Client: The target is a TIGR03618 family F420-dependent PPOX class oxidoreductase.

Target sequence: MSIRLSREEAWEVLAAAHTGILTTLRADGMPIALPVWFVALDERVYVGTPARTKKVARVRRDPRVSFLVESGARWAELVGVHLTGRARVVDEPDLVARVVDALNEKYRAFRTPPEAMPEGTRRYYDVARAVLEIVPDERVLTWDNSRLGIED

Starting minibinder: SKKELIIGSIGFLEEVKREFIASSYKKDVEVDAKDIKEDVKKIKDVNLEIAKKIEKALDELIDLAKNPNSSKEEIIKKIEKIKSLFEELLSYA

Consultant: Every structure and every change in binding discussed here is computed, not measured.

Client: What does E15M/Y25D do to the starting design?

Consultant: Predicted binding is much weaker. In the starting binder, Glu15 on helix 1 rests against the target's Thr53 and Lys54 and hydrogen-bonds to the Lys54 backbone, while Tyr25, in a loop, lies against the target's Arg26 and Asp28. The variant cannot be placed reliably, so its contacts are unknown. Losing either the carboxylate or the aromatic ring could be responsible.

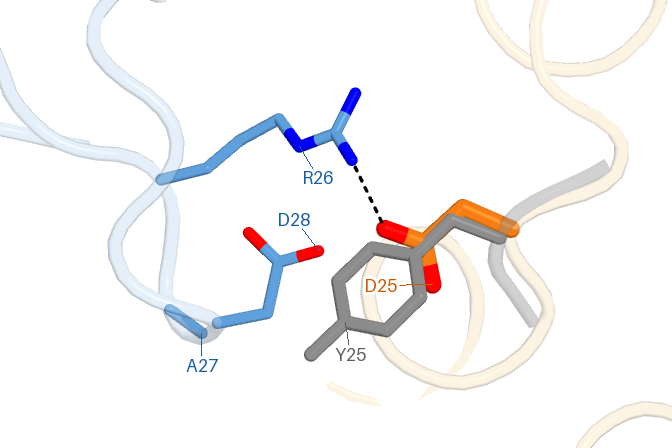
Y25D is shown with the old side chain in gray, the new one in orange, and target Arg26, Ala27 and Asp28 in blue. Only one of the repeated predictions is pictured each time, with dashes for its possible hydrogen bonds; the text follows the consensus of the predictions, so the two can differ.

Client: What about G8E/Y25T?

Consultant: That is a large predicted loss, again with no dependable binding arrangement. The binder's Gly8, on helix 1, only grazes target Arg52 and Val127. Glutamate may not fit where there was no side chain, or threonine may be too small to replace the tyrosine against target Arg26 and Asp28.

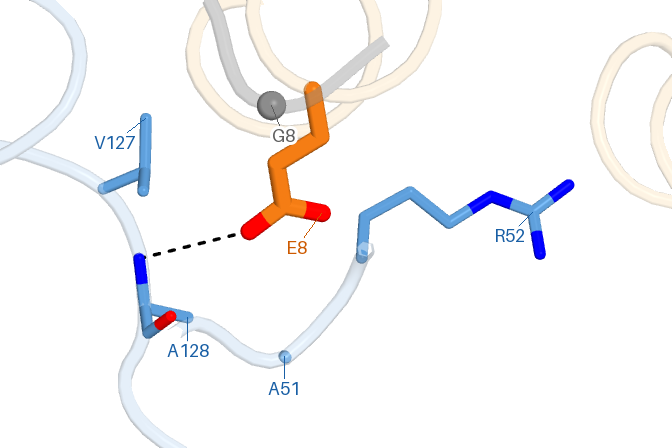
G8E is shown with target Ala51, Arg52, Val127 and Ala128.

Client: And D35N alone?

Consultant: It is expected to hurt. The binder's Asp35, on helix 2, forms a salt bridge with target Arg52, whereas asparagine only brushes Arg52 and Ala57. The binder's Val31 and Asp32 also lose their contacts with target Arg61. Since asparagine keeps roughly the same shape, the missing negative charge is the likely cause.

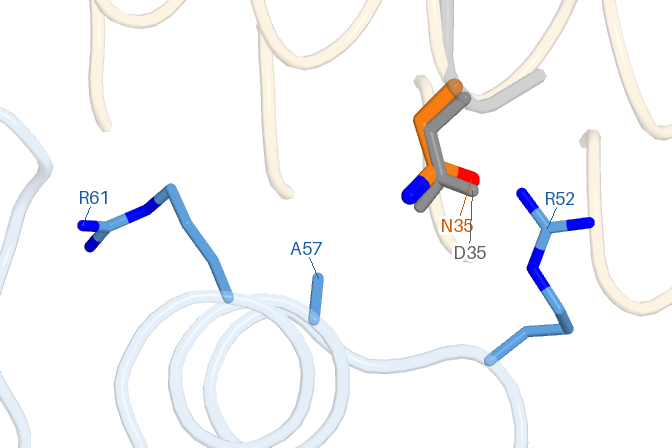
D35N appears with target Arg52, Ala57 and Arg61.

Client: How does I7A/E15D fare?

Consultant: The predicted effect is negative. On binder helix 1, Ile7 sits against target Arg123 and Val127, but alanine hardly reaches Val127. Aspartate at binder position 15 keeps the charge, yet loses the hydrogen bond to the target's Lys54 backbone and most contact with Thr53 and Lys54. Both side chains get shorter, which suggests that reach matters, though their effects cannot be separated.

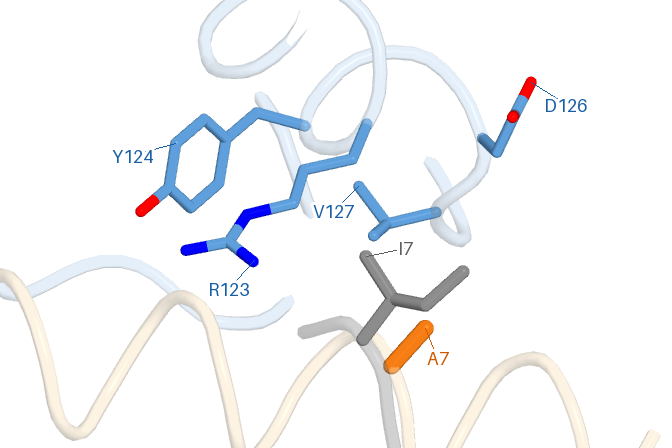
I7A is drawn with target Arg123, Tyr124, Asp126 and Val127.

Client: What happens with D35N/E87Q?

Consultant: This variant is expected to reduce affinity sharply. It neutralizes binder Asp35, which pairs with target Arg52, and binder Glu87 on helix 4, which pairs with target Arg123. No trustworthy complex emerges. The loss exceeds that of D35N alone, so the charge on Glu87 probably contributes, at least once Asp35 is gone.

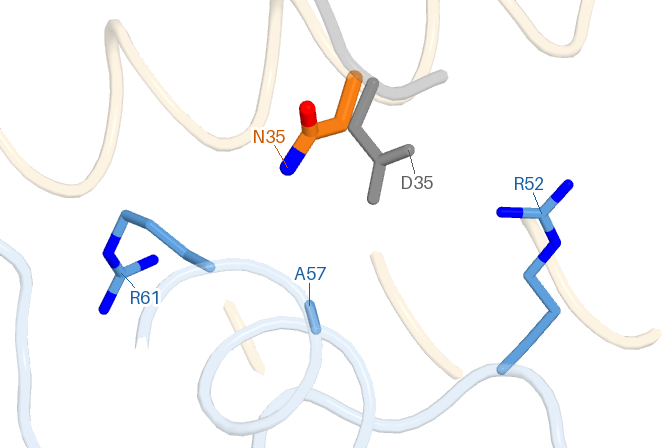
The D35N substitution of this pair is shown with target Arg52, Ala57 and Arg61.

Client: And D28E/K83M?

Consultant: Predicted binding is stronger, so this replaces the start as the best design so far. The binder's Asp28, on helix 2, touches target Arg26 and forms a salt bridge with Lys54. Glutamate keeps those interactions, lies against Lys54, and adds a salt bridge to target Arg61 and a hydrogen bond to the Ala27 backbone. Its extra methylene seems to carry the charge farther into this basic patch. Binder position 83, on helix 4, has no lasting target contact as lysine or methionine, but the substitutions come together, so neither can take sole credit.

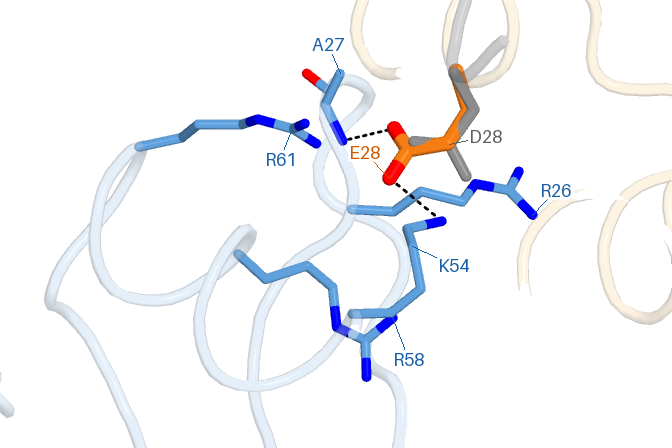
D28E is shown among target Arg26, Ala27, Lys54, Arg58 and Arg61.

Client: Building on that, what does G8E/Y25D do?

Consultant: The predicted effect is strongly negative, and the variant's position on the target is uncertain. It puts a charged side chain at binder Gly8, which skims target Arg52 and Val127, and replaces the binder's Tyr25 with an acid that the target's Asp28 might repel. Each variant lacking Tyr25 fares much worse, which points to the ring, although each also carries another substitution.

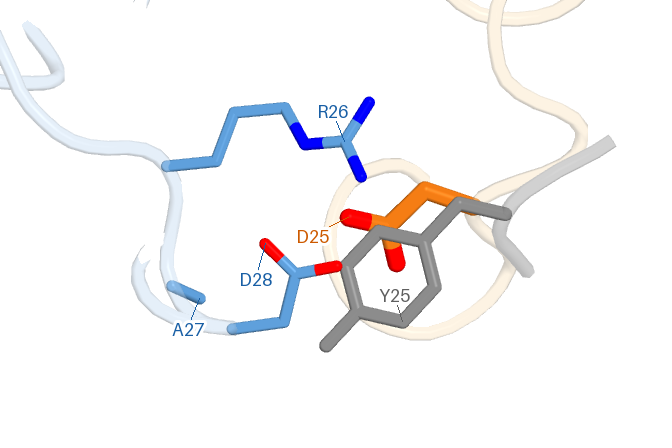
Y25D appears beside target Arg26, Ala27 and Asp28.

Client: What is predicted for I7K/F12M?

Consultant: A large loss in predicted binding. The binder's Ile7 now nestles against target Arg123, Tyr124 and Val127, and lysine trades that for a salt bridge with Asp126. Also on binder helix 1, Phe12 covers target Arg52, Thr53, Lys54 and Ala57, and methionine keeps all but Ala57. Elsewhere, binder Glu87 gains a hydrogen bond to target Tyr124, while binder Asp35 loses its bridge to Arg52. The new polar contacts apparently do not make up for what is lost.

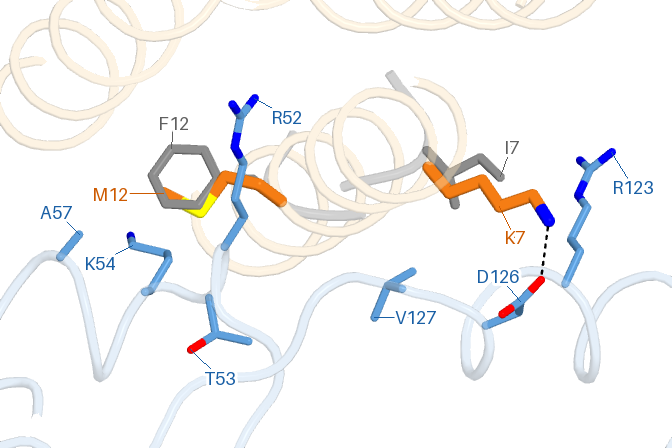
I7K/F12M is drawn with target Arg52, Thr53, Lys54, Ala57, Arg123, Asp126 and Val127.

Client: And I7W/F12N, at the same positions?

Consultant: Predicted binding is far weaker, and the binder sits differently. Its Trp7 meets target Arg52 instead of the patch around Val127, and its Asn12 contacts only target Lys54 and Ala57. A bulky ring replacing isoleucine, a small polar group replacing phenylalanine, or both may upset the original fit.

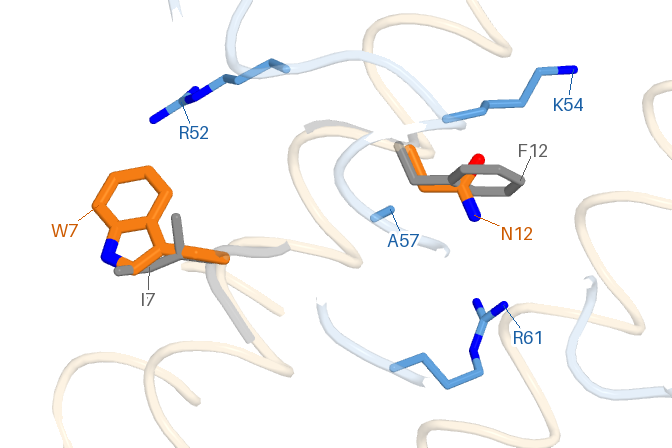
I7W/F12N is shown with target Arg52, Lys54, Ala57 and Arg61, with the old binder overlaid on the new pose.

Client: What does V31L do?

Consultant: It is expected to enhance affinity greatly, and it joins the best design so far. On binder helix 2, valine and leucine both lean on target Arg61. The new contacts arise nearby: binder Tyr25 hydrogen-bonds to the backbone of target Asp28, and binder Glu28 gains a salt bridge with target Arg58. Leucine reaches farther and generally suits a helix better than valine, so it may seat this whole region more favorably.

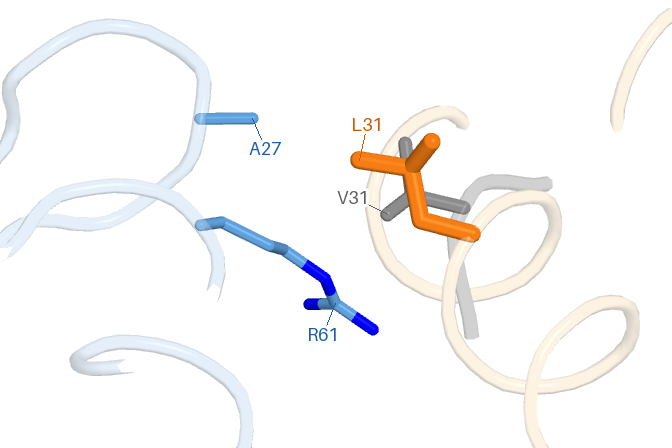
V31L appears with target Ala27 and Arg61.

Client: How about E19W/D35E?

Consultant: That pair is expected to hurt. The binder's Glu19, on helix 1, forms salt bridges with target Lys54 and Arg58, which tryptophan exchanges for contact with Ile32, Leu34 and Lys54. Binder Asp35 now pairs with target Arg61, and glutamate there reaches Arg52 as well. However, binder Glu28 loses its links to target Ala27 and Arg61, and binder Glu4 leaves target Val127. These losses plausibly outweigh the added contacts.

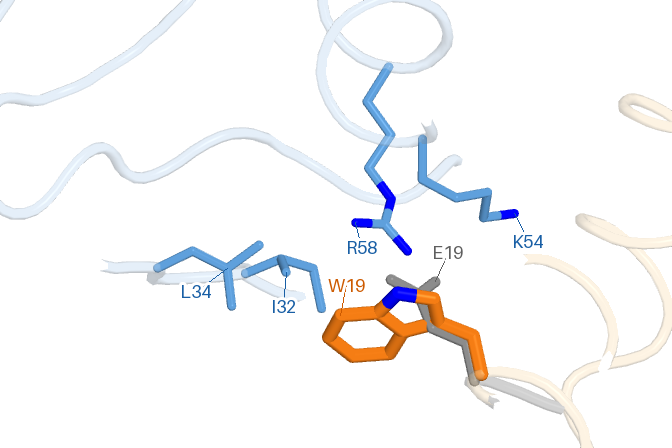
E19W is shown with target Ile32, Leu34, Lys54 and Arg58.

Client: What comes of S9L/V16I?

Consultant: A predicted gain, and both helix 1 substitutions enter the best design so far. The binder's Ser9 has no consistent target contact, whereas leucine lies against target Arg52, whose long side chain offers nonpolar surface as well as charge. Binder position 16 only grazes target Lys54 either way. The binder's Glu4, Leu5 and Glu28 gain packing with target Ala128, Arg52 and Arg58, respectively. In exchange, its Phe12 leaves target Ala57, and target Lys54 loses its bridge to binder Glu19 and its packing with binder Asp32. Leu9 offers the more visible explanation, but Ile16 may contribute.

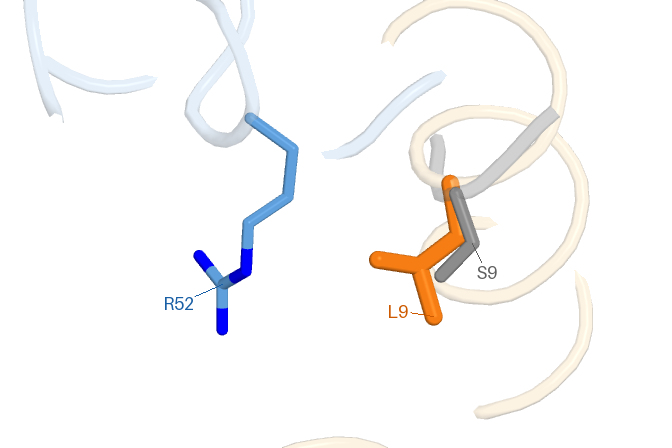
S9L is drawn beside target Arg52.

Client: And F12S/E15T?

Consultant: Predicted binding is much weaker. The binder's Phe12 spans target Arg52, Thr53 and Lys54, while serine offers just a hydrogen bond to the Arg52 backbone. Threonine at binder position 15 still touches target Lys54 but loses Thr53 and the backbone hydrogen bond. Binder Glu4 also parts from target Val127 and Ala128, and binder Glu28 from target Ala27. The smaller side chains probably cannot cover this stretch of the target.

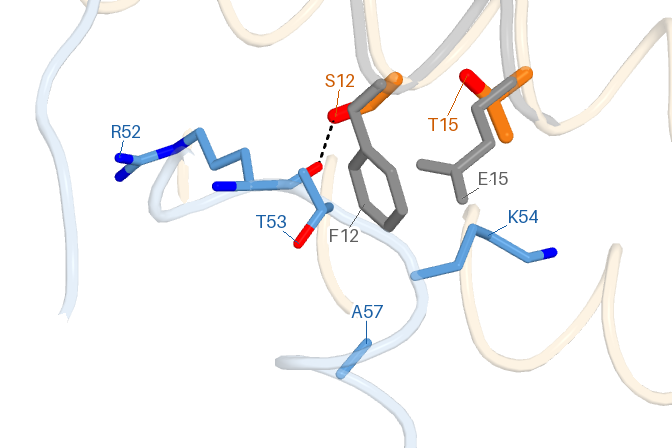
F12S/E15T appears with target Arg52, Thr53, Lys54 and Ala57.

Client: What is the effect of E28Y?

Consultant: It is expected to reduce affinity severely. The binder's Glu28 bridges to target Lys54, Arg58 and Arg61, touches Arg26 and hydrogen-bonds to the Ala27 backbone. With tyrosine, no reliable placement is found. A large neutral ring cannot form those salt bridges, so together with the aspartate comparison, this suggests that the site prefers an acid with reach.

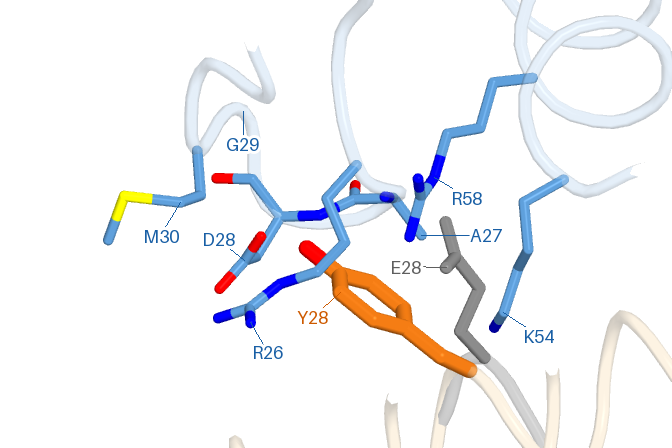
E28Y is overlaid on the earlier design's pose, with target residues including Arg26, Ala27, Asp28, Lys54 and Arg58.

Client: What about L5P?

Consultant: Predicted binding is essentially unchanged, so the best design so far keeps leucine. The binder's Leu5 touches target Arg52, and proline makes no persistent contact. Binder Asp39 also stops lying against Arg52, while binder Glu4 gains a hydrogen bond to the backbone of target Ala128. These changes may offset each other, and proline is often tolerated near the start of a helix, as it is positioned here.

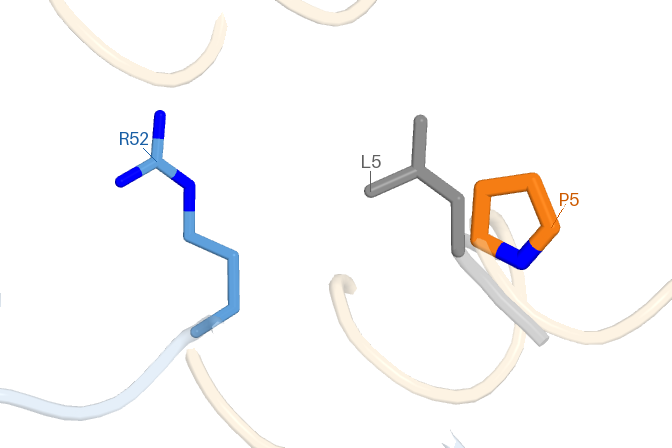
L5P is shown beside target Arg52.

Client: Which design is best overall?

Consultant: The one carrying S9L/V16I/D28E/V31L/K83M. Its predicted binding is much stronger than that of the start, and its interface is modelled with confidence.

Final sequence: SKKELIIGLIGFLEEIKREFIASSYKKEVELDAKDIKEDVKKIKDVNLEIAKKIEKALDELIDLAKNPNSSKEEIIKKIEKIMSLFEELLSYA

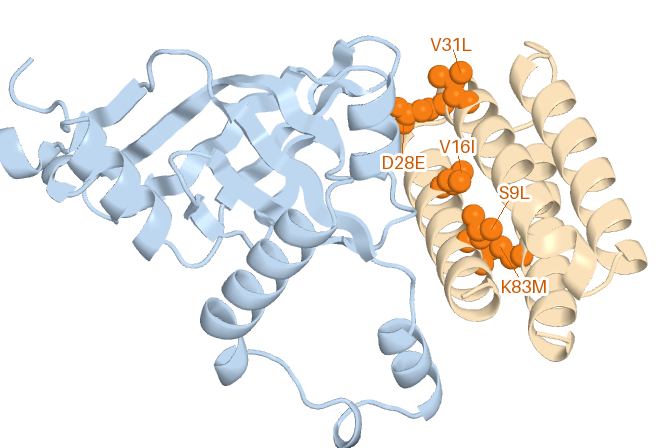
The whole final complex is shown with the target in pale blue, the binder in pale orange, and side chains that differ from the start as orange spheres.

Client: So what does this target want from a binder?

Consultant: The predictions favor acids facing its basic surface. Central is the binder's Glu28, reaching target Lys54, Arg58 and Arg61, supported by binder Glu19, Asp32 and Asp35. The binder's Asp39 and Glu87 pair with target Arg52 and Arg123, respectively, and its Glu15 is long enough to reach the Lys54 backbone.

They also favor well-fitted nonpolar side chains, most clearly binder Leu31 against target Arg61. Paired substitutions give less direct support for the binder's Ile7 against target Arg123, Tyr124 and Val127, its Leu9 against Arg52, its Phe12 across Arg52 to Lys54, and its Tyr25 along the target loop from Arg26 to Asp28.

They disfavor neutralizing or shortening the interface acids, swapping them for bulky rings, and replacing the binder's aromatic residues with small polar ones. A new contact is not necessarily expected to help when it costs established ones.